# Point mutations in a minibinder against a zeta toxin domain

The target is a zeta toxin domain-containing protein from Methanosarcinaceae.

Target sequence: MSRFFKEIFVFAGPNGSGKSTVIKAFLESGACPDEYICPDNLVPVDKKEDPAAYMEAMILAEEQRMENLNCGKSFTFETVLSTESKIDFLKKAKEKGFRITAIYITTCNPRINYERVTIRKKQGGHGVPKDKVYSRYDKSMKLMADVIDLADEAEVYDNSFSYPIQVFEKNEYAEVILLNREQRNRWVDEFITKPLMKKMVLIHEDLTCAETEAARNRD

Starting binder: MIDKIEELFRKLVKPGNQLYIDVELIIDGIENNGLEPKRALELIIKSYEKQQSKVEATKKELEELAKEA

Predicted starting complex, target first:
């Protein structure tokens, strides 16, 4: 039982964005509910590339999420977030009184995602077709602002390089803040800033992070 | 009063959780993504300073709440 409130942490973003590394860090720190629902953990090891086995795992994961929602039980889950169905699920969760935290991880270019998926394929797995990597990247990125708007808190990470860099925060006061200006790319403007402005969201800039980085660069 | 204490409890705990997350991600960057160790140390210090300032701000809120009690 949550001591404070029932909550959901959703980790979202395209295939090959590095979500699993960020999820592991959150789970190990205790920053999110330890009830972690992931379809990949429900697929038998010898059937990881079988579409039917993955479909069954996704159905089972959905059933587990719905059970927790109906029982008021906090949980953590992962999604590519390439369809509206996950937005609809989170809307239902809010109607049931869940607090939602969204952690979105992406890259600045779907070619990065495809290259990372391809590296995993060469290391002993079947890959994701290039057109699906690109289409899911596009669909997921276009839904990011909707999940940010729906969530009570949110964080967005750019994992294009050697370290995931946080570029966005919606804090516990629902203040929307852009972060790490010198490390931000044009995709932040396209998929976060402009869509949120169309939703009439007031956006702030974290001058403390920018000032600290500027001072270090001058020295 | 209890609602306020619960809010401040989360604000007190959250910075420690975030520091842990940041360090884990930075270590992964060294091991797997070519992050230079000197840059990694700078990132750790930056994270520590940011989280410590949040803890200090929450401590001041607790002190103010204690005066009201």
């Amino acid at each position: 039982m949550s001591r404070f409130f029932k909550e959901i942490f959703v980790f979202a973003g395209p295939n090959g964005s590095g979500k699993s590394t960020v999820i592991k860090a959150f789970l190990e720190s205790g920053a999110c509910p330890d009830e972690y629902i992931c379809p990949d953990n429900l697929v038998p090891v010898d059937k990881k590339e079988d579409p039917a086995a993955y479909m069954e795992a996704m159905i089972l994961a959905e059933e587990q999420r719905m059970e927790n929602l109906n029982c008021g039980k906090s949980f953590t889950f992962e999604t590519v977030l390439s369809t509206e169905s996950k937005i609809d699920f989170l809307k239902k969760a809010k109607e049931k009184g869940f607090r939602i935290t969204a952690i979105y991880i992406t890259t600045c270019n779907p070619r990065i995602n495809y290259e990372r998926v391809t590296i995993r394929k060469k290391q002993g797995g079947h890959g994701v077709p290039k057109d699906k990597v690109y289409s899911r990247y596009d669909k997921s990125m276009k839904l990011m602002a909707d999940v940010i708007d729906l969530a009570d808190e949110a964080e967005v990470y750019d994992n294009s390089f050697s370290y995931p860099i946080q570029v966005f925060e919606k804090n516990e006061y629902a203040e929307v803040i852009l972060l790490n200006r010198e490390q931000r790319n044009r995709w932040v403007d396209e998929f976060i800033t402009k869509p949120l402005m169309k939703k009439m969201v007031l956006i702030h800039e974290d001058l403390t992070c920018a000032e600290t980085e500027a001072a270090r660069n001058r020295d | 009063m209890i609602d306020k204490i619960e809010e401040l409890f989360r604000k007190l705990v959250k910075p420690g959780n975030q520091l842990y997350i940041d360090v884990e991600l930075i270590i992964d960057g060294i091991e797997n993504n070519g992050l230079e160790p000197k840059r990694a140390l700078e990132l750790i210090i930056k994270s520590y300073e940011k989280q410590q300032s949040k803890v200090e701000a929450t401590k001041k809120e607790l002190e103010e709440l204690a005066k009201e009690a």

All structures here are modelled, and every effect on binding is a prediction that has not been tested experimentally.

## N33H

With N33H, predicted affinity falls relative to the starting design, our first reference. The binder's loop residue N33 rests against target S162, but with histidine the complex cannot be placed reliably. The ring may fit this spot less well than a compact amide.

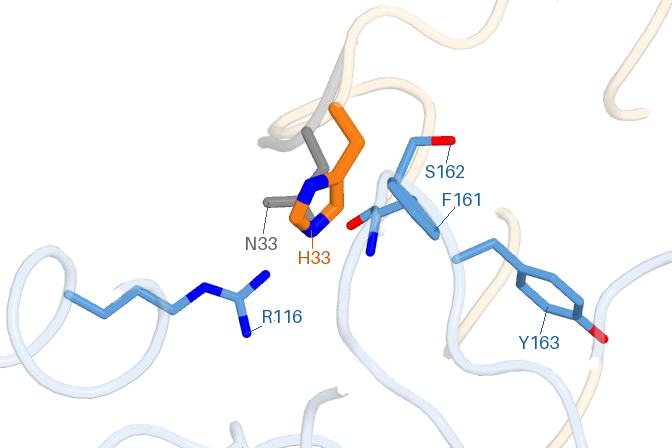
N33H overlaid on the reference pose near target S162 and Y163, with the old side chain gray, the new one orange and target residues blue. Here and below, any dashes link polar atoms that lie close in one sampled model; the text goes by what most predictions agree on, which may be fewer bonds.

## I21F

The modelled interface deteriorates with I21F. In the binder's first helix, I21 packs against target A25, F26 and S29. Phenylalanine keeps the hydrophobic character but leaves the binding mode uncertain, suggesting that shape matters too.

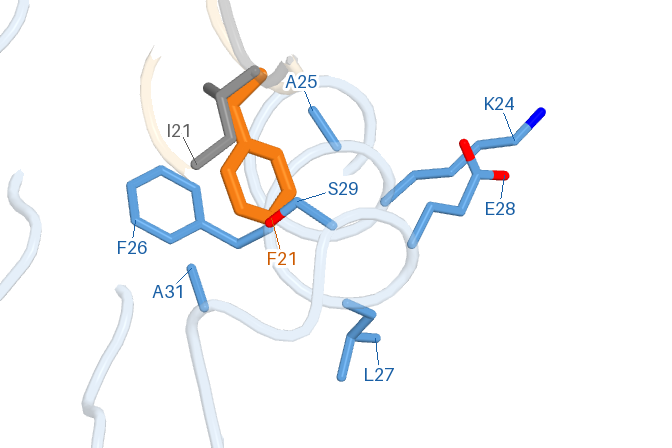
I21F superimposed on the reference pose beside target A25, F26 and S29.

## N17D

N17D is predicted to be harmful. Binder N17, also in helix 1, touches target A31, whereas the aspartate variant has no dependable docking position. Size hardly changes, so the likely cost is the added negative charge or the lost amide hydrogen-bond donor.

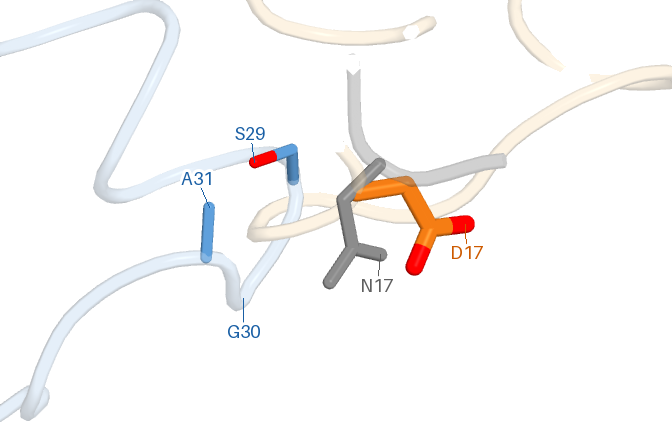
N17D overlaid on the reference pose near target S29, G30 and A31.

## K14P

Predicted affinity falls for K14P. The binder's K14 forms salt bridges with target E153 and E172, and with proline no clear arrangement emerges. Proline removes the positive charge and can also distort helix 1; this variant cannot separate those effects.

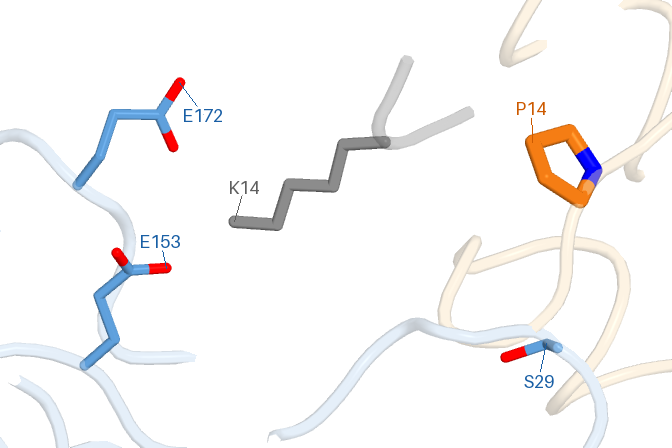
K14P placed on the reference pose, with target S29, E153 and E172.

## G34A

G34A leaves predicted affinity about the same. The binder's loop glycine has no consistent contact, while alanine reaches target S162 and binder N33 loses its hold there. Elsewhere, binder E7 meets target Y173, and binder R10 approaches the similarly charged target R99. These gains and losses may cancel, and G34 stays.

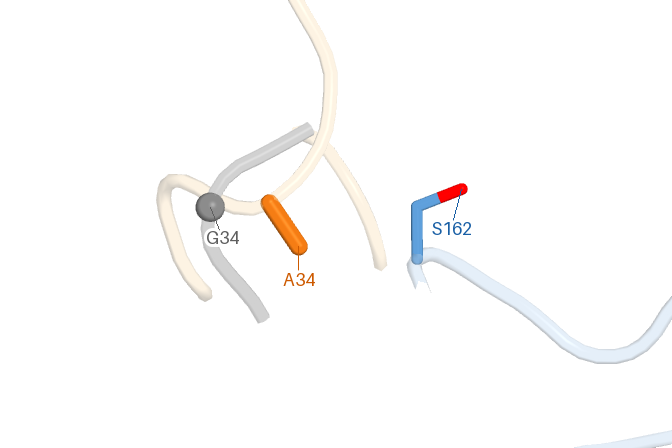
G34A beside target S162.

## N17Q

The modelled interface improves with N17Q. Glutamine keeps asparagine's contact with target A31, adds packing against S29 and hydrogen-bonds to the backbone of G30. Its extra methylene plausibly brings the neutral amide within reach of this target loop. This variant becomes the reference.

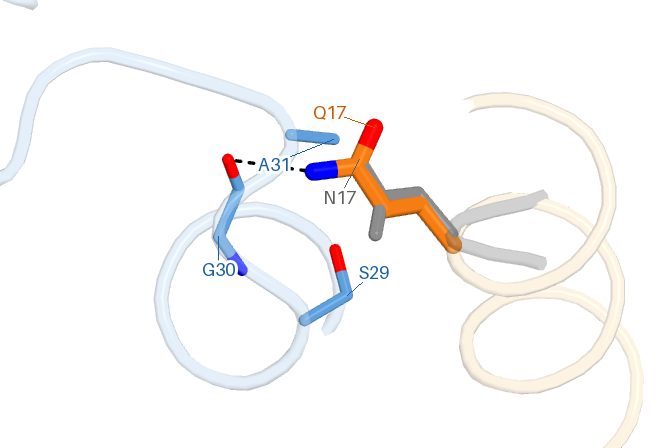
N17Q with target S29, G30 and A31.

## Q17T

Q17T sends predicted affinity down sharply. The binder no longer settles convincingly on the target, so the glutamine's packing and hydrogen bond to target G30 have no clear replacement. Threonine is short, branched and less favorable in helices. Taken with aspartate, it suggests that this position prefers an amide, ideally the longer one.

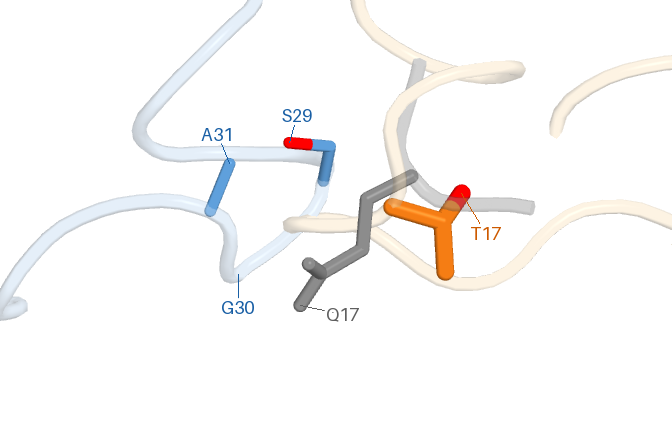
Q17T superimposed on the reference pose near target S29, G30 and A31.

## L43F

L43F is predicted to be harmless but brings no clear gain. Leucine and phenylalanine both pack against target Y163 from the binder's second helix. Either hydrophobic side chain apparently serves, and the reference keeps L43.

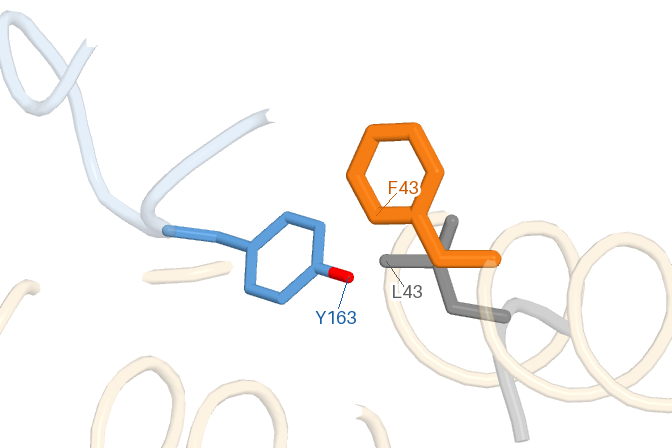
L43F next to target Y163.

## R10H

The modelled interface is about as good with R10H. In binder helix 1, arginine lies against target F5, while histidine lies against neighboring F4. Exchanging one aromatic partner for another seems an even trade, and R10 is retained.

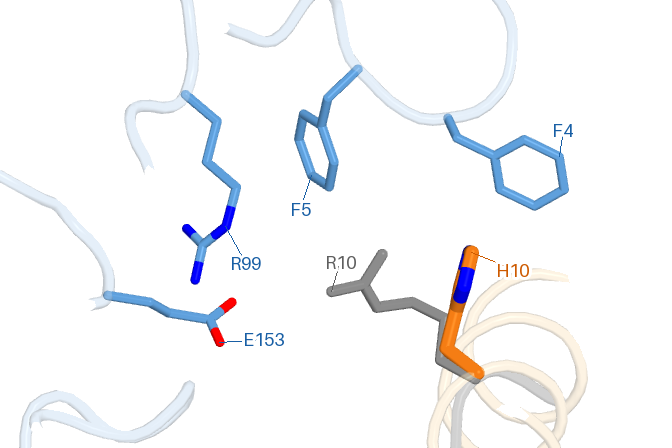
R10H with target F4, F5, R99 and E153.

## N33I

Predicted affinity falls steeply with N33I. As with histidine, the binder loses the well-defined placement in which N33 meets target S162. Asparagine is small, polar and comfortable in unusual loop conformations, so both replacements may disturb the loop as well as its contact.

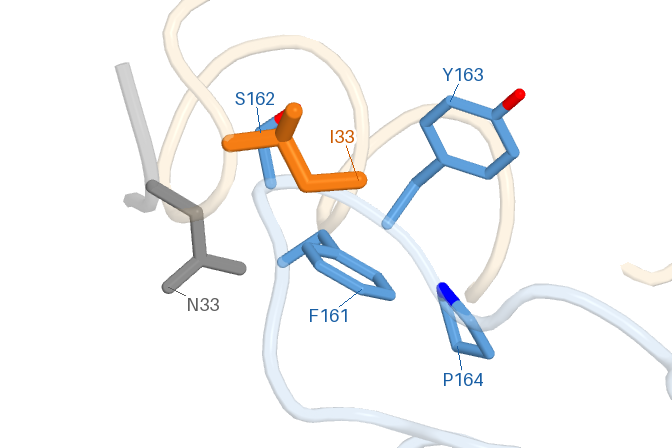
N33I overlaid on the reference pose near target F161, S162, Y163 and P164.

## I21G

I21G is predicted to be very harmful. Glycine removes the side chain that covers target A25, F26 and S29, and the binder's position becomes uncertain. Lost hydrophobic packing and a more flexible helix could both contribute. Together with phenylalanine, this points to a pocket suited to a medium-sized side chain.

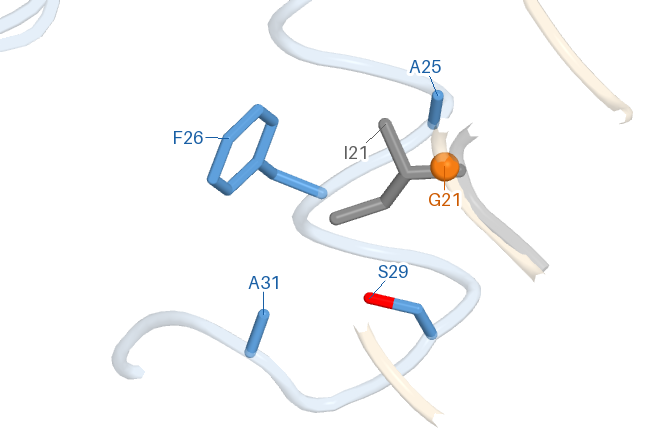
I21G placed on the reference pose beside target A25, F26, S29 and A31.

## L25F

Predicted affinity rises with L25F. The helix 1 leucine touches target T21, V22 and P164. Phenylalanine keeps V22 and P164, gives up T21, and reaches target A25 and Y157; binder E24 also comes to rest against A25. The broader ring appears to fill this largely hydrophobic patch better, and the mutation joins N17Q in the reference.

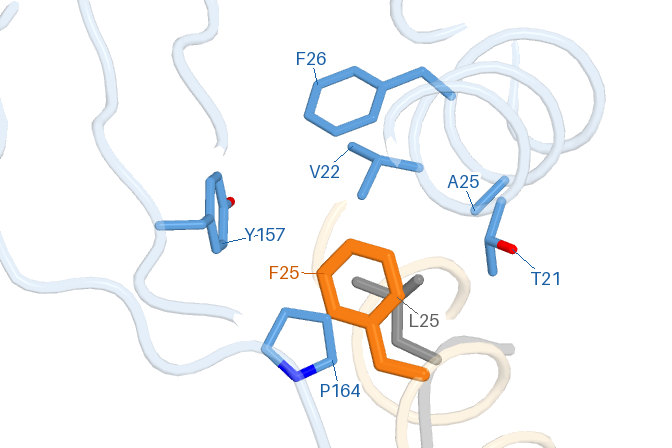
L25F among target T21, V22, A25, F26, Y157 and P164.

## E24F

The modelled interface improves greatly with E24F. The binder's helix 1 glutamate touches target A25 but sits close to the negative charge of target E28. Phenylalanine packs against target K24, A25 and E28. It probably both relieves repulsion and covers the aliphatic stems of the charged side chains, though their separate contributions are unknown. F24 is carried forward.

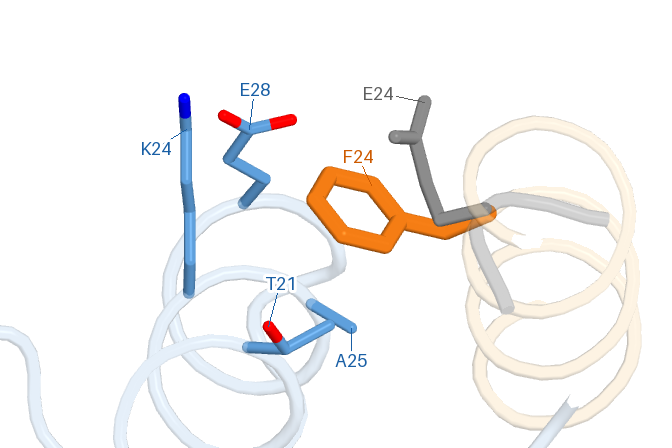
E24F with target T21, K24, A25 and E28.

## I21F with Q17, F24 and F25

On this background, I21F makes predicted affinity fall sharply. The ring still touches target A25 and F26, but loses isoleucine's contact with S29, and the binder shifts. Binder E7 and K11 lose their hydrogen bonds to target Y173, and binder Q17 leaves S29. New salt bridges, from binder R10 to target E172 and binder K14 to target E169, do not compensate. The ring seems too bulky to preserve the fit, so I21 stays.

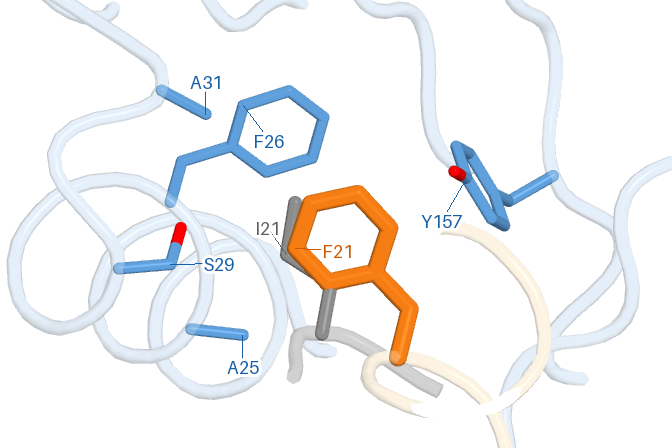
I21F among target A25, F26, S29, A31 and Y157.

## D3F

D3F makes little difference to predicted affinity. Neither aspartate nor phenylalanine makes a lasting target contact from the start of binder helix 1. The ring apparently has nothing to grip, and D3 is kept.

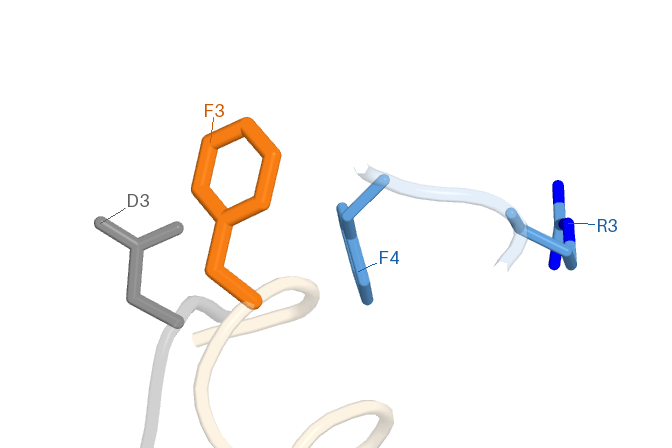
D3F near target R3 and F4.

## The resulting design and what this target favors

The best design combines N17Q, E24F and L25F. Its interface is confidently modelled, and its predicted binding is far better than that of the starting binder.

Final binder: MIDKIEELFRKLVKPGQQLYIDVFFIIDGIENNGLEPKRALELIIKSYEKQQSKVEATKKELEELAKEA

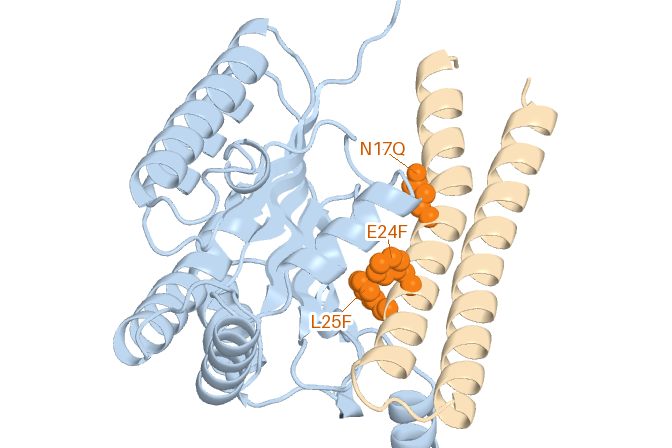
The final complex, with the target pale blue, the binder pale orange and the side chains that differ from the start as orange spheres.

The predictions favor a hydrophobic face on binder helix 1, matched to the target helix running from T21 to S29. Binder position 21 prefers isoleucine to either phenylalanine or glycine, whereas 25 has room for an aromatic ring reaching target Y157 and P164. At 24, phenylalanine suits the surface much better than an acid beside target E28.

Around that core, the models favor binder Q17 for its reach to the target G30 backbone, K14 opposite target E153 and E172, and N33, which in the final model hydrogen-bonds to the target S162 backbone. Binder E7 and K11 bond to target Y173, and binder Y20 to target E28, but these positions were not varied. Binder positions 3, 10, 34 and 43 tolerate the replacements tried without clear benefit. The predictions argue against proline at 14, aspartate or threonine at 17, and histidine or isoleucine at 33, and favor added aromatic bulk only where the target offers both space and a surface to cover.